# Designing a minibinder for a DUF2846 protein

The target is a DUF2846 domain-containing protein from Variovorax boronicumulans: MTALAGLVLVGCSATGPQFKPVSLGLDEGAVVYVYRNDQFKNSAMSVPVLVDENLVGKLANSGYLAIPVTQGQHLVRLDLKEYRGFAGVPLQAQRGESIYLRLDSSYVESGAVGTRSFRLTRLPEALASPEIALTKDSK

The starting design is an 86-residue minibinder: MSDDDNGPFTDDDLAALEIIGELDEKLDTVFKYDGDNKEKLEEVYEEVIKITAVIEKYVKHKMILKVLLEYLEDQLEELEELIESQ

Structure prediction before any mutation:
């Protein structure tokens, strides 16, 4: 298999640089941070993240994405593919704002087949900061 | 995707997203615990039909409407398959 396939396999957890806040210029809008704590049971999955239905990245275990958005309204949603559910958060982004969303997941067993459940939760910076500081860039 | 024809999110658009979040939590429970209860599944199916009609009537933002209707259609299909399997 080529080096590209090897990189996909190694990407069970995020491998980029450690979390660093993004600084935007005066007219560049806001930054949406989407992050995920280290959890063994979900560590093999990267979850596609959509902003206004455009793919902006895949969120690996213990990873974050820093997504610049324009000022105004946005919908941040997970692309759950064949998994049942809905995980979307509407935002009103203000110029200069840093917005923090945490991806949480759990297992839901139903009969012989397990079902994963995903959720996005908006957190104040004070609650998000100690967690996101431990994550690595998922891009 | 977000062009000027869609405009800002209205209060109804935001309320619809909340309703769908609550419905999805209920559906998680229904699929987990009530998958062999035809009467309950039929009751929930009718509830989702009613929610779909409300979404179609009140949601104005075209992107939000599309996302929510696709979700609701998927849930109706899942419920139909389960009801027919009883």
């Amino acid at each position: 298999m080529t080096a590209l396939a090897g990189l996909v396999l190694v990407g069970c957890s995020a491998t980029g640089p450690q979390f660093k806040p993004v600084s935007l210029g005066l007219d560049e809008g806001a930054v949406v941070y989407v992050y995920r704590n280290d959890q063994f049971k979900n560590s093999a999955m990267s979850v596609p993240v959509l902003v206004d239905e455009n793919l902006v990245g895949k969120l690996a275990n213990s990873g974050y994405l820093a997504i610049p958005v324009t000022q105004g309204q946005h919908l941040v949603r997970l692309d759950l593919k064949e998994y049942r559910g809905f995980a979307g958060v509407p935002l009103q982004a203000q110029r200069g704002e840093s917005i923090y969303l945490r991806l949480d997941s759990s297992y839901v067993e139903s009969g012989a087949v397990g079902t994963r459940s995903f959720r996005l939760t908006r957190l104040p910076e004070a609650l998000a900061s100690p967690e996101i500081a431990l994550t690595k860039d998922s891009k | 995707m977000s062009d000027d024809d869609n405009g800002p999110f209205t209060d109804d658009d935001l309320a619809a997203l909340e309703i769908i979040g609550e419905l999805d939590e209920k559906l998680d429970t229904v699929f987990k615990y009530d998958g062999d209860n035809k009467e309950k599944l039929e009751e929930v199916y009718e509830e989702v039909i009613k929610i779909t009609a409300v979404i179609e009537k009140y949601v104005k933002h075209k992107m939000i409407l599309k996302v929510l209707l696709e979700y609701l259609e998927d849930q109706l299909e899942e419920l139909e398959e389960l009801i027919e399997s009883q």

The site centers on the target's Arg84-Gly85-Phe86 loop, which lies against the binder's first and third helices. Nearby target strands present Gln73, Leu75 and Pro90, along with a stretch from Val108 to Arg119. All structures and binding effects here are inferred by computation, not observed. Each variant is compared with its parent, the best design up to that point.

## The third helix and the target loop

With Y71D and Q75P, predicted binding weakens sharply. In the parent, binder Tyr71 rests on target Gly85 and Phe86, and binder Gln75 hydrogen-bonds to target Arg84. The variant has no reliable bound model. Losing the ring could matter, as could placing proline in a helix.

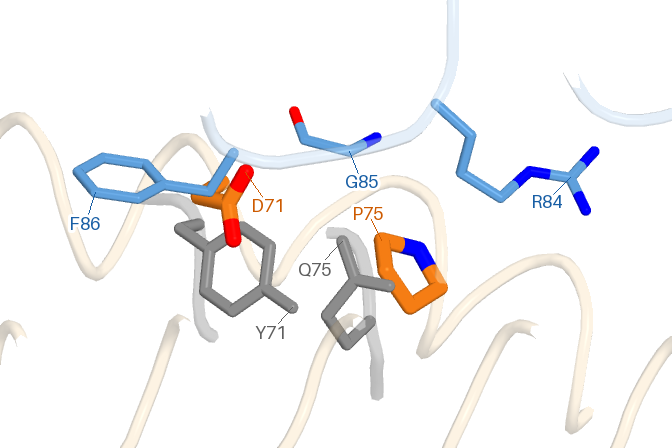
Y71D and Q75P beside target Arg84, Gly85 and Phe86, with old side chains gray, new ones orange and target residues blue. Dashes in these pictures mark polar contacts in a single prediction; the text follows the consensus of the predictions, so the two can differ.

The Y71F and Q75M changes seem to hurt predicted binding. Binder Phe71 keeps the ring contacts, but Met75 only leans on target Arg84 where glutamine made a hydrogen bond. That arginine also trades salt bridges with binder Asp24 and Asp28 for one with Glu78. Weaker polar pairing is a possible cause.

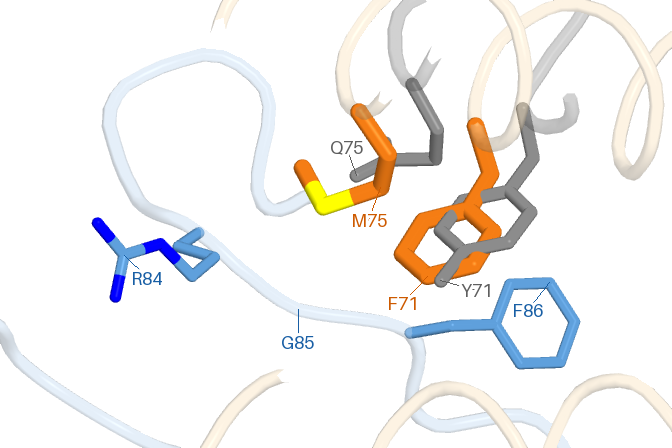
Y71F and Q75M with target Arg84, Gly85 and Phe86.

## The first helix and its surroundings

L17F and L27F leave the design a weaker predicted binder. Binder Phe17 retains leucine's contacts with target Leu75, Phe86 and Pro90 and adds Gly88, while position 27 loses its marginal touch on target Arg84. Hydrogen bonds from binder Asp24 and Gln75 to that arginine disappear, so the added bulk may shift the fit.

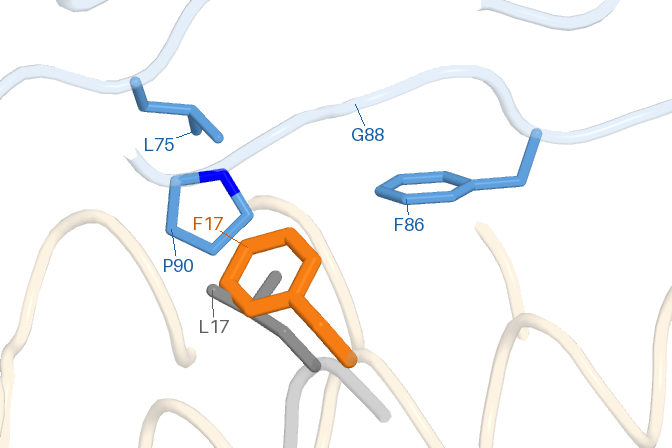
L17F with target Leu75, Phe86, Gly88 and Pro90.

Predicted affinity following L14F and D24I turns out much lower, with no dependable docking. In the parent, binder Leu14 covers target Pro90, while Asp24 pairs with target Arg84 and hydrogen-bonds to the Phe86 backbone. Isoleucine's side chain can do neither, although the larger residue at 14 may also contribute.

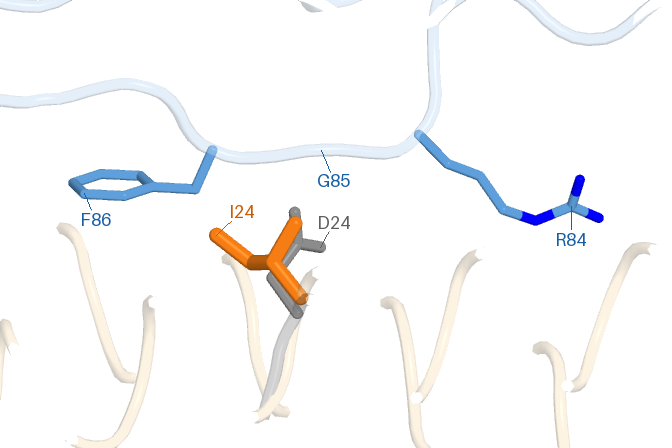
D24I with target Arg84, Gly85 and Phe86.

Grafting L14A and F31Y onto the parent greatly loosens its modelled grip, and the placement becomes uncertain. Alanine at binder position 14 offers little to cover target Pro90, whereas Tyr31 retains the ring that lay against target Arg84. The truncation is the likelier cause, but is not tested alone.

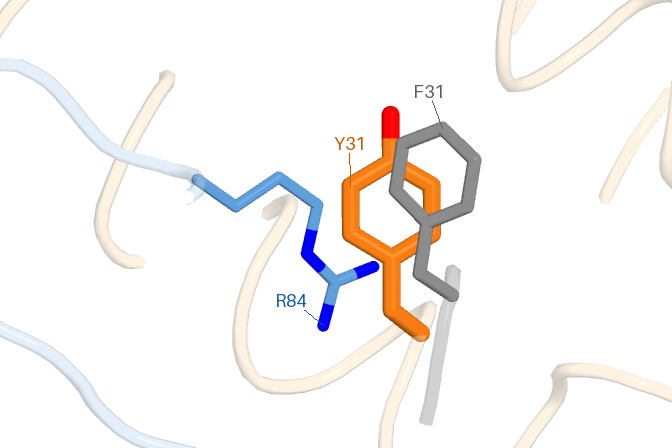
F31Y with target Arg84.

With E25A and L68F, predicted binding weakens greatly, and no convincing complex emerges. The pair removes binder Glu25's salt bridge to target Arg119 and enlarges binder Leu68, which touches target Phe86. Crowding around that ring is one possible explanation.

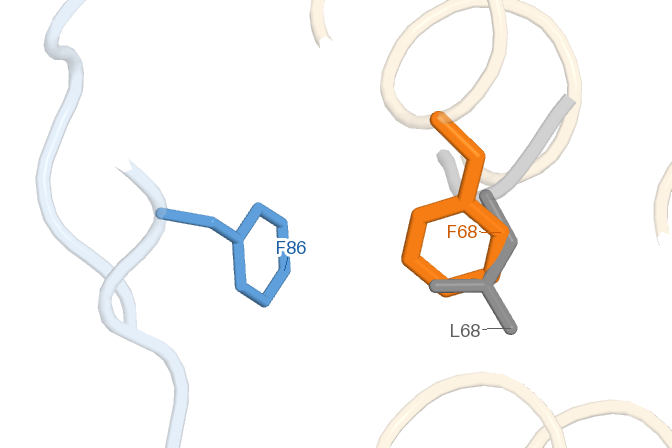
L68F with target Phe86.

The G7S and V30I changes seem to do essentially nothing to predicted binding. Neither binder position holds a lasting contact with the target, before or after. The parent is kept.

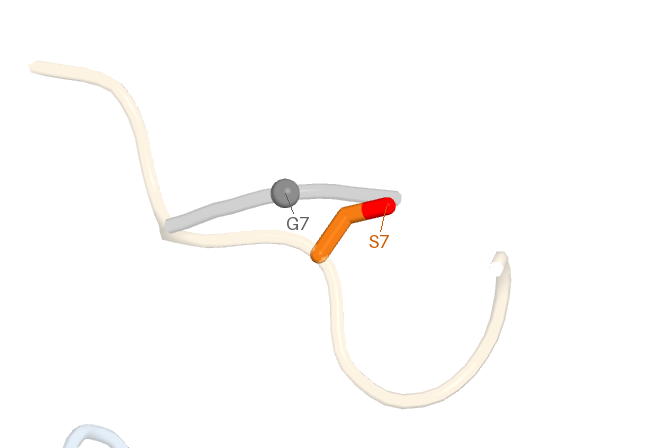
G7S, with no target residue close enough to be drawn.

D24L and L27Q leave the design a far weaker predicted binder, without a trustworthy bound model. Binder Leu27 only grazes target Arg84 in the parent, so suspicion falls on position 24. Like isoleucine, leucine has no side-chain group to hydrogen-bond with the target's Phe86 backbone.

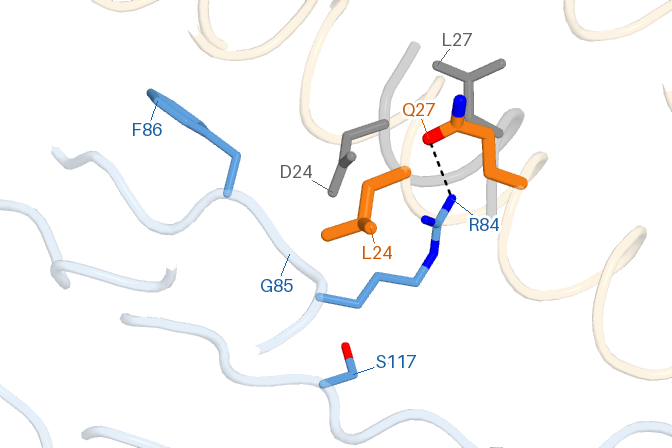
D24L and L27Q with target Arg84, Gly85, Phe86 and Ser117.

## The margins of the site

Predicted affinity following K32A and E78Y turns out higher, and this variant becomes the parent. Binder Lys32 lay against target Val108; Ala32 instead makes a backbone hydrogen bond to target Ser110, which binder Tyr33 now touches. Binder Tyr78 settles on target Arg84, which glutamate did not steadily reach, and Gln75 bonds to that arginine's backbone. Binder Asp24 and Asp28 lose their salt bridges to it, suggesting that an aromatic ring can serve in place of charge pairing.

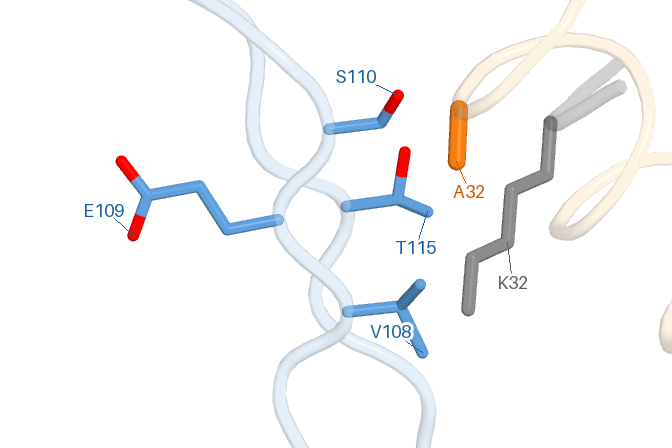
K32A with target Val108, Glu109, Ser110 and Thr115.

Grafting L14W and Q75Y onto this parent substantially loosens its predicted grip. Binder Trp14 reaches beyond target Pro90 to Gln73 and Leu91, and binder Tyr75 exchanges a hydrogen bond to the target's Arg84 backbone for one to Gly85. However, binder Phe9 leaves target Pro90 and binder Leu17 leaves target Phe86. The large rings may gain contacts by displacing their neighbors.

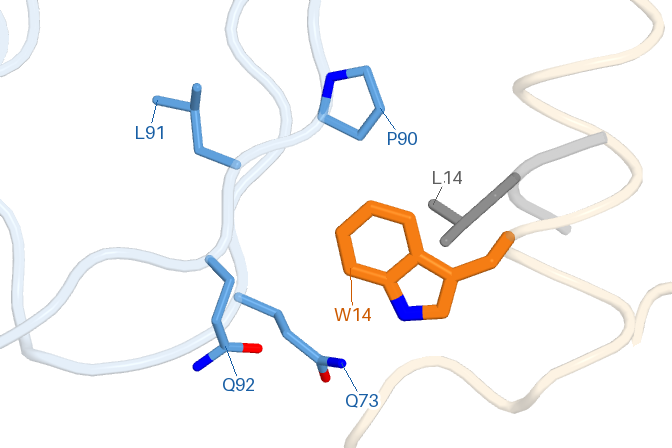
L14W with target Gln73, Pro90, Leu91 and Gln92.

## The target's exposed backbone and neighboring strands

With G21N and D28Q, predicted binding improves, and both substitutions carry forward. Binder Gly21 scarcely reached target Phe86; Asn21 lies against it and hydrogen-bonds to the Gly88 backbone. Binder position 28, which touched target Thr115, now bonds to the Arg84 backbone and touches Ser117. Both amides can donate hydrogen bonds to backbone carbonyls, which plausibly suits this surface.

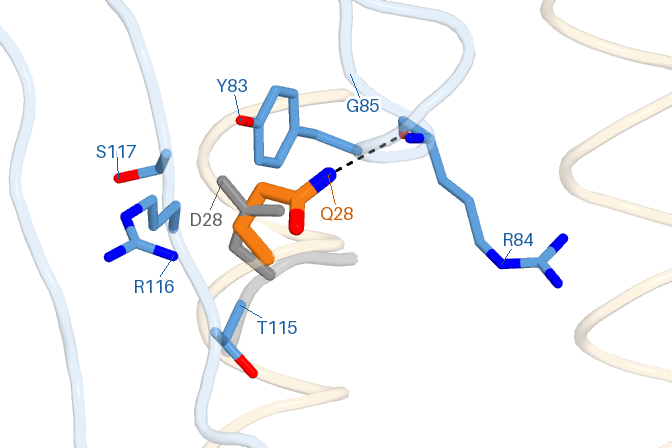
D28Q with target Tyr83, Arg84, Gly85, Thr115, Arg116 and Ser117.

The F9H and A32H changes seem to hurt predicted binding badly. Binder His9 keeps the contacts with target Gln73 and His74 but loses Pro90. Binder His32 gains target Glu109 and Thr115 but gives up alanine's backbone bond to Ser110, and binder Tyr33 leaves target Val108. Lost nonpolar packing may outweigh the additions.

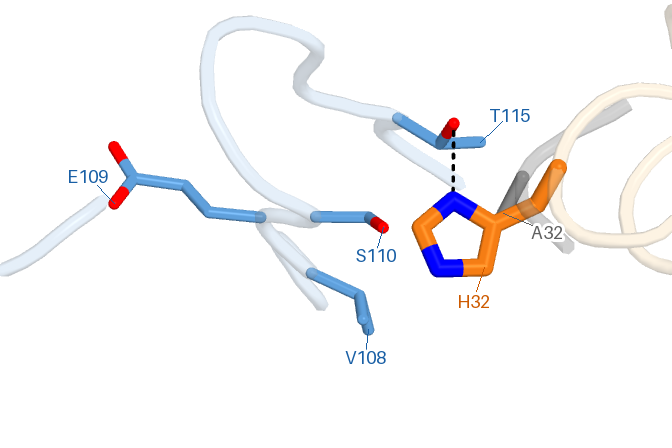
A32H with target Val108, Glu109, Ser110 and Thr115.

D3N and E25Y leave the design about as good a predicted binder, so the parent stays. Binder Asn3, previously an aspartate without steady contact, just brushes target Gln73 and His74. Binder Tyr25 only skims target Ser117 and Arg119, so Glu25's salt bridge to Arg119 appears dispensable here.

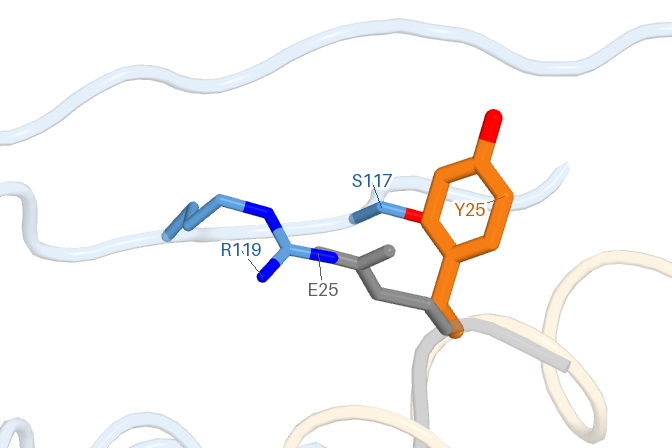
E25Y with target Ser117 and Arg119.

## Around target Leu75 and Phe86

Predicted affinity following M63N and V67H turns out far lower. Binder Met63 lay across target Asp52, Glu53 and Leu75, whereas Asn63 makes no stable contact. Binder His67 keeps target Arg77 but loses valine's contacts with Glu53 and Phe86, and binder Phe9 slips off target Gln73 and His74. Despite its charged residues, this patch seems to prefer nonpolar partners.

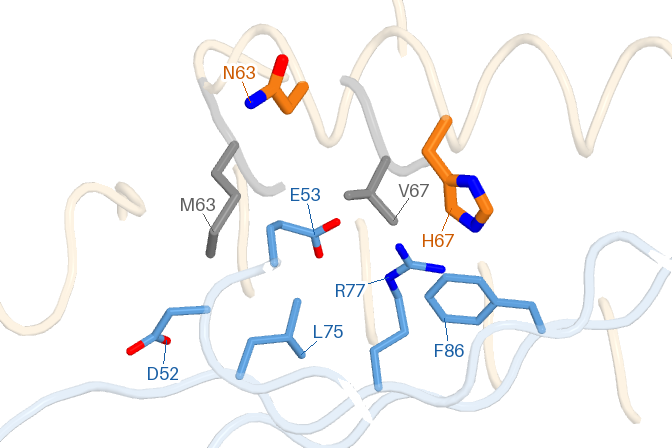
V67H and M63N with target Asp52, Glu53, Leu75, Arg77 and Phe86.

Grafting D24T and V67I onto the parent leaves its predicted grip about unchanged, and neither is kept. Binder Ile67 touches target Glu53, Arg77 and Phe86, just as valine does. Binder Thr24 preserves the hydrogen bond to the target's Phe86 backbone, suggesting that this position needs polarity more than charge.

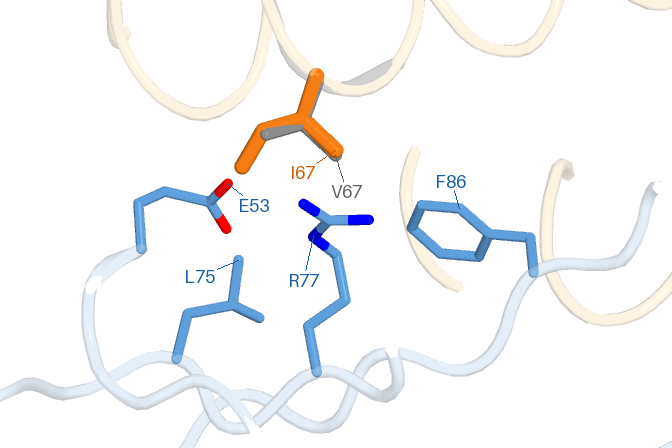
V67I with target Glu53, Leu75, Arg77 and Phe86.

With D24S and F31Y, predicted binding improves, giving a new parent. Binder Ser24 also preserves the bond to the target's Phe86 backbone. Binder Tyr31 lies against target Arg84, whereas Phe31 had come to only graze Thr115. Binder Gln28 adds hydrogen bonds to target Tyr83 and Thr115, although binder Ala32 and Gln75 lose theirs. Either substitution could be responsible, but F31Y's success here points further toward L14A as the earlier problem.

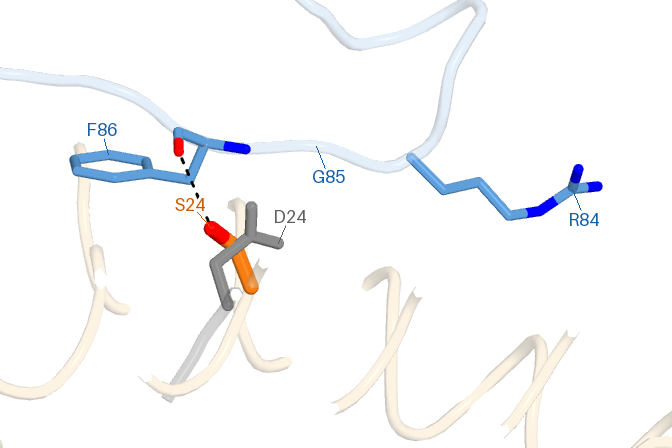
D24S with target Arg84, Gly85 and Phe86.

The F9R and L68A changes seem to hurt predicted binding. Binder Arg9 still touches target Gln73 and Pro90, but swaps a hydrogen bond to Gln73 for bonds to the His74 and Leu91 backbones. Binder Ala68 no longer reaches target Phe86, and the new bonds may not repay the lost packing.

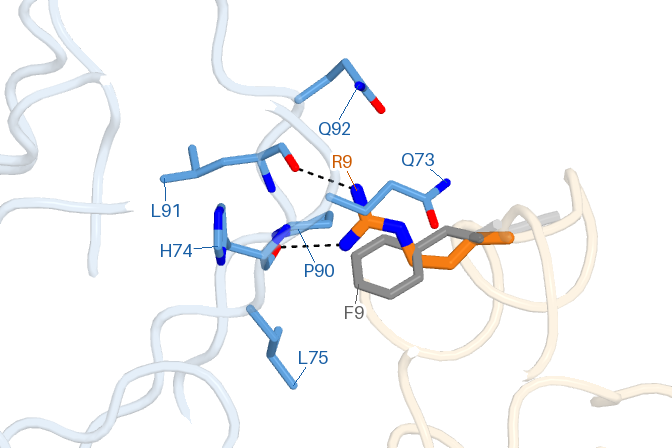
F9R with target Gln73, His74, Leu75, Pro90, Leu91 and Gln92.

## What the target asks of a binder

The best design carries G21N, D24S, D28Q, F31Y, K32A and E78Y. It is predicted to bind far better than the starting design, with a confidently modelled interface.

Its sequence is: MSDDDNGPFTDDDLAALEIINELSEKLQTVYAYDGDNKEKLEEVYEEVIKITAVIEKYVKHKMILKVLLEYLEDQLEYLEELIESQ

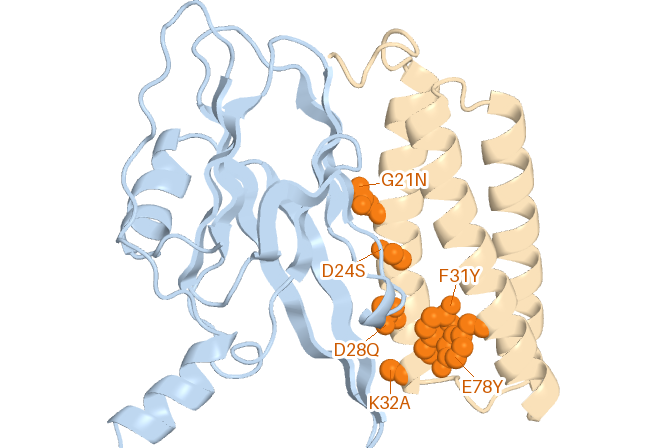
The final complex, with the target pale blue, the binder pale orange and the substituted side chains as orange spheres.

Because substitutions come in pairs, preferences at single positions remain inferences. The predictions favor close nonpolar packing over target Leu75, Phe86 and Pro90, supplied by binder Phe9, Leu14, Leu17, Ile20, Met63, Leu68 and Tyr71, with valine or isoleucine at 67.

Along the target's exposed backbone, they favor neutral hydrogen-bonding side chains: binder Asn21, Gln28 and a small polar residue at 24. Tyrosines at binder positions 31 and 78 suit target Arg84, and alanine at 32 fits beside target Val108. The first helix's salt bridges to target Arg84 and Arg119 appear optional.

The predictions argue against aliphatic side chains at binder position 24, resizing Leu14 or Leu68, and polar replacements at 9, 63 or 67. Every variant replacing binder Gln75 also fares worse. Additional contacts are no guarantee of a predicted gain, especially when existing packing is disturbed.